# Antibody Fv variants against human MPRIP

The target was human myosin phosphatase Rho-interacting protein (MPRIP).

Target sequence: KPIYGGWLLLAPDGTDFDNPVHRSRKWQRRFFILYEHGLLRYALDEMPTTLPQGTINMNQCTDVVDGEGRTGQKFSLCILTPEKEHFIRAETKEIVSGWLEMLMVYPR

Starting Fv, numbered sequentially along each chain: VH: EVQLVESGGGLVQPGRSLRLSCAASGFTFSSYAMHWVRQAPGKGLEWVSTISGSGYDTYYADSVEGRFTISRDNAKNSLYLQMNSLRAEDTAVYYCAKDYMDDEGYFDSWGQGTLVTVSS VL: DIQMTQSPSSLSASVGDRVTITCRASKSISSYLAWYQQKPGKAPKLLIYAASTLQSGVPSRFSGSGSGTDFTLTISSLQPEDVATYYCQQYDYIPLTFGQGTKVEIK

Computed backbone of the complex, before any changes:
Amino acid sequence: KPIYGGWLLLAPDGTDFDNPVHRSRKWQRRFFILYEHGLLRYALDEMPTTLPQGTINMNQCTDVVDGEGRTGQKFSLCILTPEKEHFIRAETKEIVSGWLEMLMVYPR
Amino acid sequence: EVQLVESGGGLVQPGRSLRLSCAASGFTFSSYAMHWVRQAPGKGLEWVSTISGSGYDTYYADSVEGRFTISRDNAKNSLYLQMNSLRAEDTAVYYCAKDYMDDEGYFDSWGQGTLVTVSS
Amino acid sequence: DIQMTQSPSSLSASVGDRVTITCRASKSISSYLAWYQQKPGKAPKLLIYAASTLQSGVPSRFSGSGSGTDFTLTISSLQPEDVATYYCQQYDYIPLTFGQGTKVEIK
């Protein structure tokens, strides 16, 4: 059921990079698991049984785009949904590229 | 048992440099962010710097950015703070602190501190 | 930067008293708040994280509450060993910032 996973940094819920104050919000290190039915869940550790901190429904995703212009951070992506924007970043280009490949199948 | 032992403090003149070390044991060092927090004599706590478990991400308080460099050697379970261009206002006890995880931002273990005095 | 303001700066109470310390953030920090206890000559010790979650090994007389900008640390029945300075610390924003401290003494 899980099809991809790894550690990423996540901007806190409600972060708006157009608001200068929010650019100083601390990114949160979370373990992400992508399930085949489009649930992207994240938690404090890699155990699938750990209570998730939150989820992103990739079936509602309208786009996944490079995040550097919005976030000011290399190796970042914006996951766009009708309700809100989610921002993730990786430590390396290789990690973010792998995630982009996996996530780009969802936008319609 | 988590243990954090700082060393390298001392008396130095303004403009000089000093390097602090923190020896860590009792946990998987590379899995946790580490921090330096300082406390001037008789004063409150001030965050100085953070380094992620991998060492890839570093952050600094404005008062030390450009002068201090945080680093770690995960093979030696050691955290360092290189302090250049020291000023009198850098006088403080410097604590090594272990993050709860890889940079949650709160500190579940602290060393006993090492005193740095910057005085002419 | 997020300014953390503690109240009161110091207090004196009797053994057995209920003690309340408040901490106000200059902007919402959600529940990203920790409380530390520091005894003279010692390193700080974590008491509470996530505003209200008690750290392992901390006596149950300590509790925390609040979210957003206003937070409270409560000692339900002050004990002689609770004489210390208490600090709040936010971890929603960089730089990480502490309150100025609250010194608790026994009458």

None of these antibodies was made or assayed, so every structure and every effect on binding below is a prediction.

## CDR-H2 and the two CDR3 loops

The first mutant, VH Y56->R/D57->S, was predicted to be tolerated, and the starting design remained the incumbent. VH Y56 had rested against target E91, and the arginine kept that contact while adding a salt bridge to it. Next door, serine gave up the salt bridge from VH D57 to target R89 and found no lasting partner. An unfavorable approach between VH D102 and target E91 also disappeared. The likeliest reading was that the electrostatic gains and losses roughly cancelled.

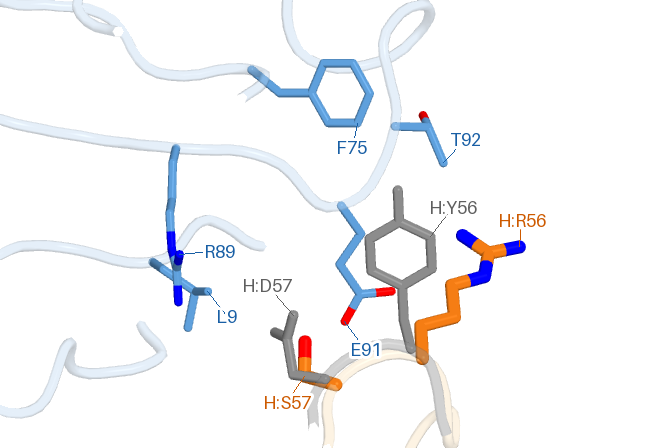
VH Y56->R/D57->S, with old side chains in gray, new ones in orange, and target L9, F75, R89, E91 and T92 in blue. Dashes in these pictures mark polar contacts in a single prediction; the discussion ignores those that don't recur across predictions.

Combining VH G105->E with VL I94->Y was predicted to weaken binding severely, and neither was kept. The glycine had only grazed target K26, while VL I94 lay against that same lysine and made a main-chain hydrogen bond with target S24. The mutant could not be placed reliably on the target, so there were no new contacts to interpret. Both mutations added bulk near target K26, which made crowding plausible, but their effects could not be separated.

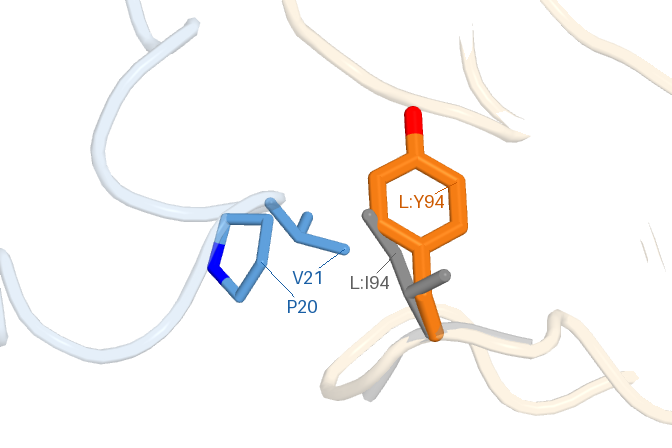
VL I94->Y near target P20 and V21, with the old binder superimposed on the new pose.

VH Y56->M alone left predicted binding about the same, and the tyrosine stayed. Methionine leaned on target E91 much as the ring had. Around it, VH S54 lost its hydrogen bond to target E91, and VH D57 and Y59 lost their salt bridge and hydrogen bond to target R89. That this cost so little suggested these polar contacts contributed only modestly in the starting design, as often happens when water competes for the same groups.

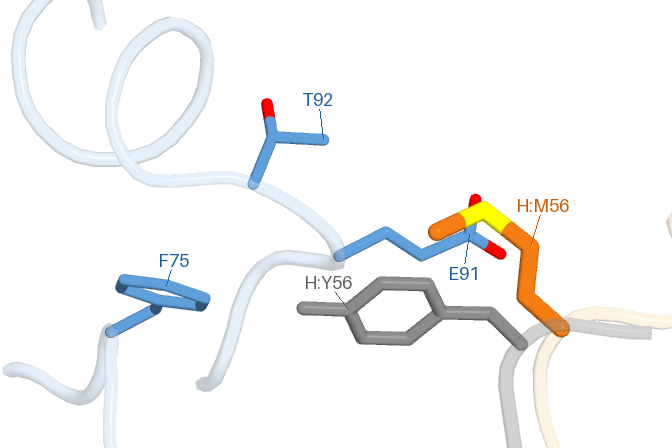
VH Y56->M beside target F75, E91 and T92.

VH D57->E/D102->Y outperformed the starting design in silico and became the incumbent. The longer acid at VH 57 preserved the salt bridge to target R89. VH D102 had paired with target R29, but at the price of sitting near the like charge of target E91. Tyrosine removed that repulsion and settled against target W7, L44 and D45, where the tryptophan and leucine offered good company for an aromatic ring. Meanwhile, VH D103 came to rest on target R29. The contacts pointed to the tyrosine as the main contributor, although it was never tried alone.

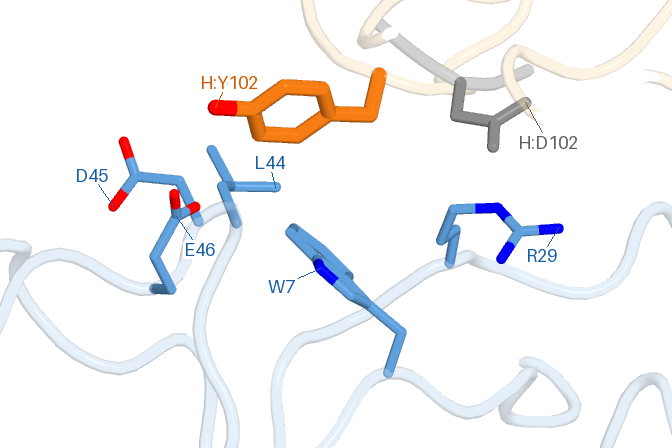
VH D102->Y among target W7, R29, L44, D45 and E46.

## Around target L44 and the basic stretch from R25 to R30

The mutant carrying VH M101->A and VL S30->Q underperformed the incumbent in silico and was set aside. The methionine had lain against target L44, and alanine was too short to keep a stable contact. The glutamine merely brushed target D13 and R25, little more than the serine had done at R25. New hydrogen bonds appeared from VH S31 to target R29 and from VH S52 to target E91, and VH Y102 met target R29, but these evidently did not compensate. Uncovering the leucine seemed the most probable cost.

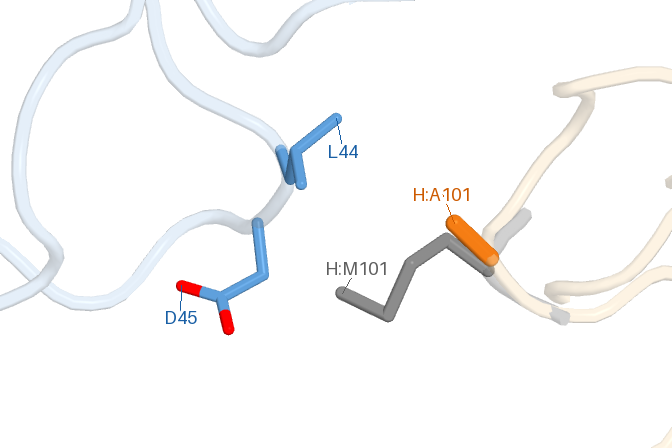
VH M101->A next to target L44 and D45.

With VH M101->D and VL I94->T, the Fv was far less likely to bind, by the model, and the incumbent stood. No trustworthy arrangement of the complex emerged. Each mutation replaced a hydrophobic side chain with a smaller, polar one, where the methionine had covered target L44 and the isoleucine had flanked target K26. An aspartate would suit the leucine poorly and might also be repelled by target D45 and E46, though either mutation could have caused the drop.

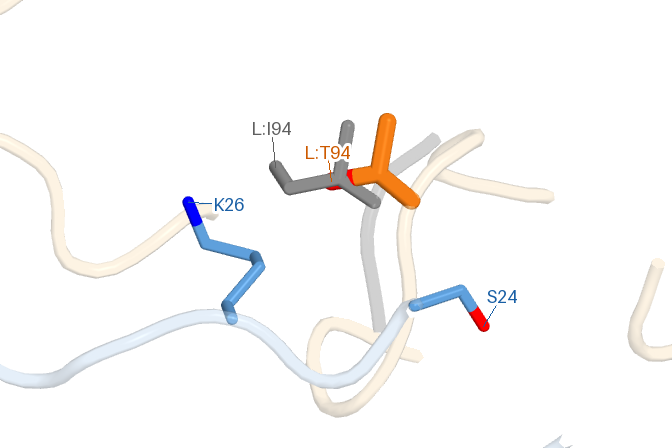
VL I94->T with target S24 and K26.

VH E57->D/E104->Q was predicted to be very damaging and was not carried forward. In the incumbent, these glutamates formed salt bridges with target R89 and R30, respectively; the mutant had no dependable binding mode. Aspartate at VH 57 had already reached target R89 in the starting design, so suspicion fell mainly on VH Q104. Glutamine has nearly the shape of glutamate and can still form hydrogen bonds, but it lacks the charge to pair with an arginine.

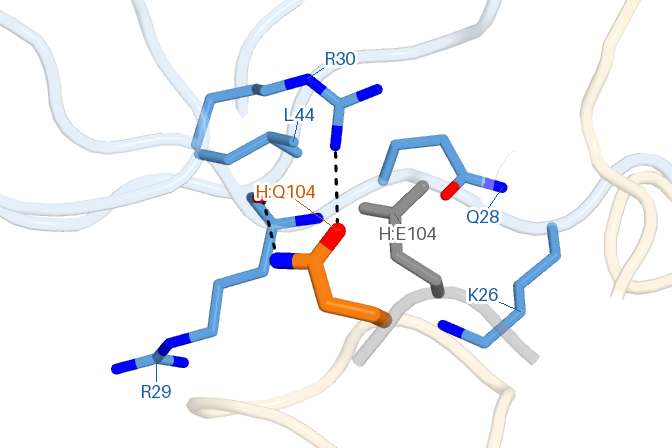
VH E104->Q with target K26, Q28, R29, R30 and L44.

Pairing the same VH E57->D with VL D92->N was predicted to diminish binding sharply, leaving the incumbent in place. VL D92 had made a salt bridge with target R25 and a backbone-to-backbone hydrogen bond with target K26. Asparagine could in principle keep the latter but not the former, although the modelled complex was too uncertain to show this. Once again, neutralizing an acid that faced the basic stretch looked responsible. Because this mutant and the previous one shared VH D57, however, a penalty from the shorter acid could not be excluded.

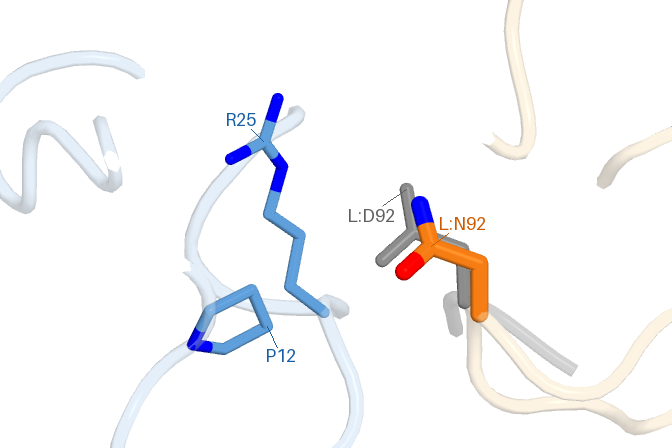
VL D92->N near target P12 and R25.

VH M101->P together with VL I94->F was predicted to strengthen binding, and both entered the incumbent. Proline kept the contact with target L44, and phenylalanine kept both the main-chain hydrogen bond to target S24 and the contact with target K26. Since the partners were unchanged, they did not explain the gain. Proline may have stiffened CDR-H3 in a useful conformation, or the phenyl ring may have covered the lysine's aliphatic stem better. The result also cautioned against blaming ring size alone for the earlier mutant with VL Y94, which had carried VH E105 as well.

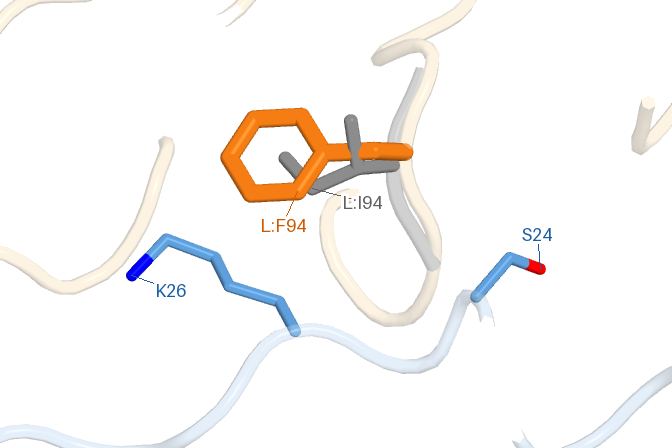
VL I94->F alongside target S24 and K26.

## CDR-L1 and the acids of CDR-H3

VL Y32->E was predicted to be tolerated, with no real advantage, so the tyrosine was retained. Its hydrogen bond to target Q28 was lost, and the glutamate made no persistent contact in return. That bond therefore appeared dispensable. Simply adding negative charge near a basic surface seemed to earn nothing when the acid had no specific partner.

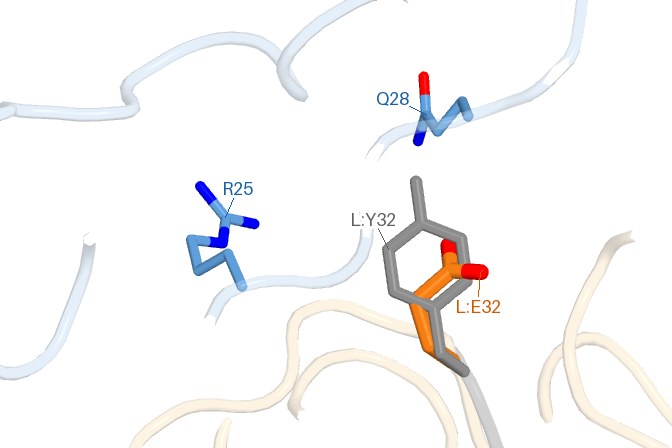
VL Y32->E beside target R25 and Q28.

The combination of VH E104->Q and VL F94->I greatly underperformed in silico and was dropped. It removed the charge that had paired with target R30 and the ring that had lain on target K26, and the Fv no longer docked convincingly. Returning to isoleucine may have surrendered some of the earlier gain, but that residue had supported a well-defined complex before. VH E104->Q had now accompanied a collapse with different partner mutations, which strongly implicated the lost salt bridge without isolating it.

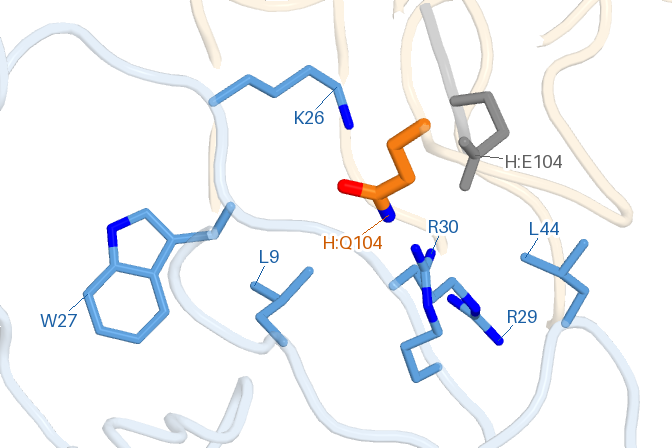
VH E104->Q among target L9, K26, W27, R29, R30 and L44.

VH D103->N, on its own, made the Fv much less likely to bind, by the model, and the aspartate stayed. VH D103 had formed salt bridges with target K26 and R29, rested against that arginine, and made a backbone hydrogen bond with that lysine. With the amide, no reliable placement was found. Because asparagine is almost the same size as aspartate and nothing else changed, this was the cleanest evidence that charge mattered at this position.

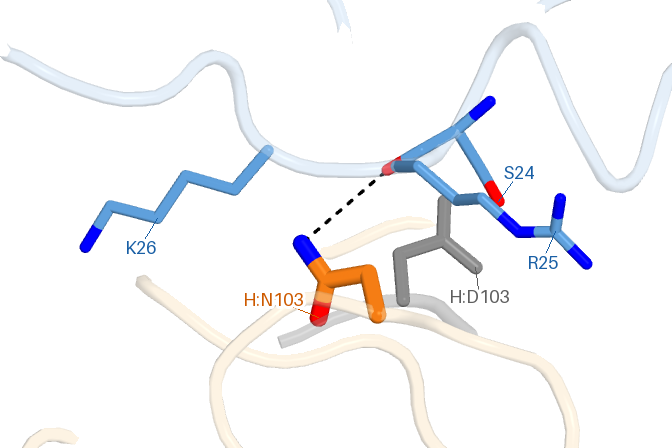
VH D103->N near target S24, R25 and K26, with the old binder overlaid on the new pose.

VL K27->Y was predicted to boost binding and gave a new incumbent. The lysine had touched only target V21. Tyrosine lay against both V21 and H22 in a short helical segment of the target, and hydrogen-bonded to target N19 and H22. Nearby, VL S30 gained a hydrogen bond to target R25, VL D92 packed against that arginine, and VL Y93 traded its contact with target S24 for H22. A ring with a polar tip apparently suited this partly hydrophobic patch, and shedding a positive charge near a basic surface may also have helped.

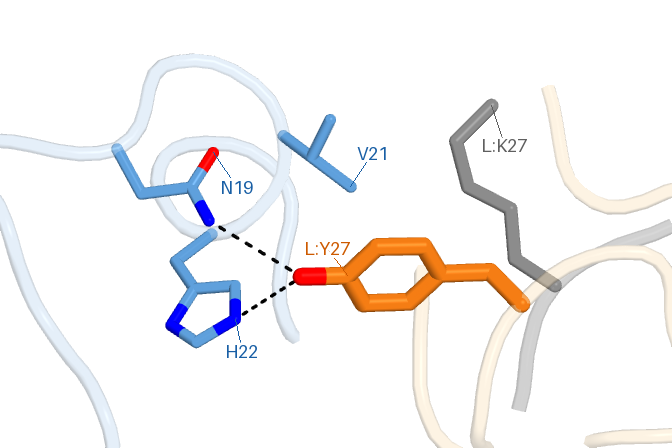
VL K27->Y with target N19, V21 and H22.

VH D103->Y was predicted to weaken binding and was not adopted. Tyrosine kept the backbone hydrogen bond to target K26 and spread across target L9, K26 and R29, but the salt bridges were gone. VH E104 gained a backbone hydrogen bond to target K26, while VL Y27 lost its bond to target N19 and VL Y93 left target H22. The penalty was milder than with asparagine, suggesting that broader packing repaid part of the lost charge.

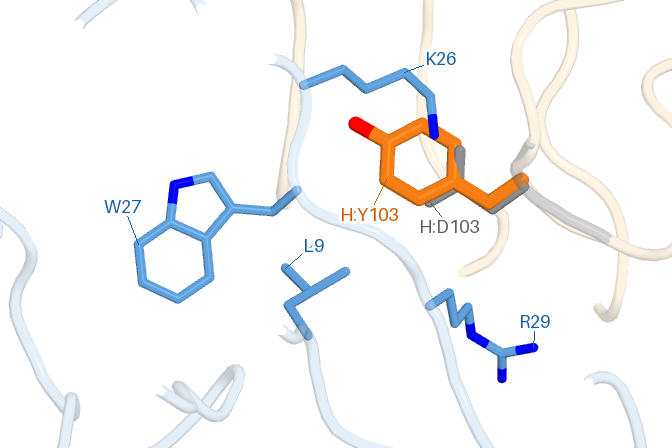
VH D103->Y against target L9, K26, W27 and R29.

## The interface as a whole

The best design carried VH D57->E/M101->P/D102->Y and VL K27->Y/I94->F. It far outperformed the starting Fv in silico, and its interface was modelled with confidence.

Final sequence: VH: EVQLVESGGGLVQPGRSLRLSCAASGFTFSSYAMHWVRQAPGKGLEWVSTISGSGYETYYADSVEGRFTISRDNAKNSLYLQMNSLRAEDTAVYYCAKDYPYDEGYFDSWGQGTLVTVSS VL: DIQMTQSPSSLSASVGDRVTITCRASYSISSYLAWYQQKPGKAPKLLIYAASTLQSGVPSRFSGSGSGTDFTLTISSLQPEDVATYYCQQYDYFPLTFGQGTKVEIK

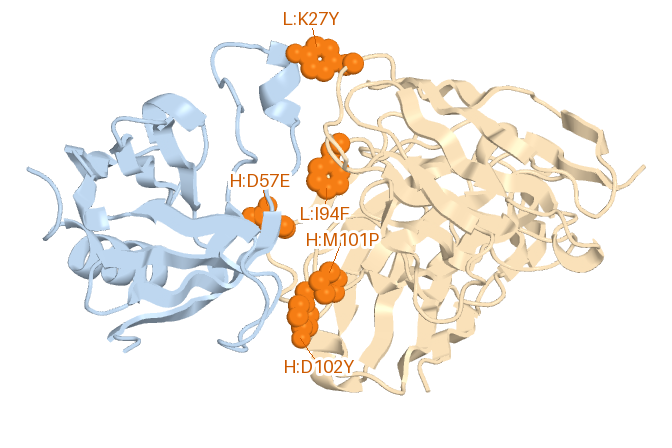
The whole final complex, with the target in pale blue, the binder in pale orange, and side chains that differ from the start as orange spheres.

Above all, the predictions favored acids placed to meet the target's basic stretch: VH D103 for target K26 and R29, VH E104 for target R30, and VL D92 for target R25. The evidence was direct for VH D103 and came from paired mutations for the others.

Around these charges, they favored nonpolar and aromatic side chains: proline at VH 101 on target L44, tyrosine at VH 102 on target W7 and D45, phenylalanine at VL 94 on target K26, and tyrosine at VL 27 across target N19, V21 and H22. Glutamate at VH 57 maintained the link to target R89, while VH 56 and VL 32 were more forgiving.

The changes to avoid were neutralizing the central acids, even with look-alike amides, and probably putting alanine or aspartate at VH 101, a small polar residue at VL 94, or a bulky acid in place of VH G105.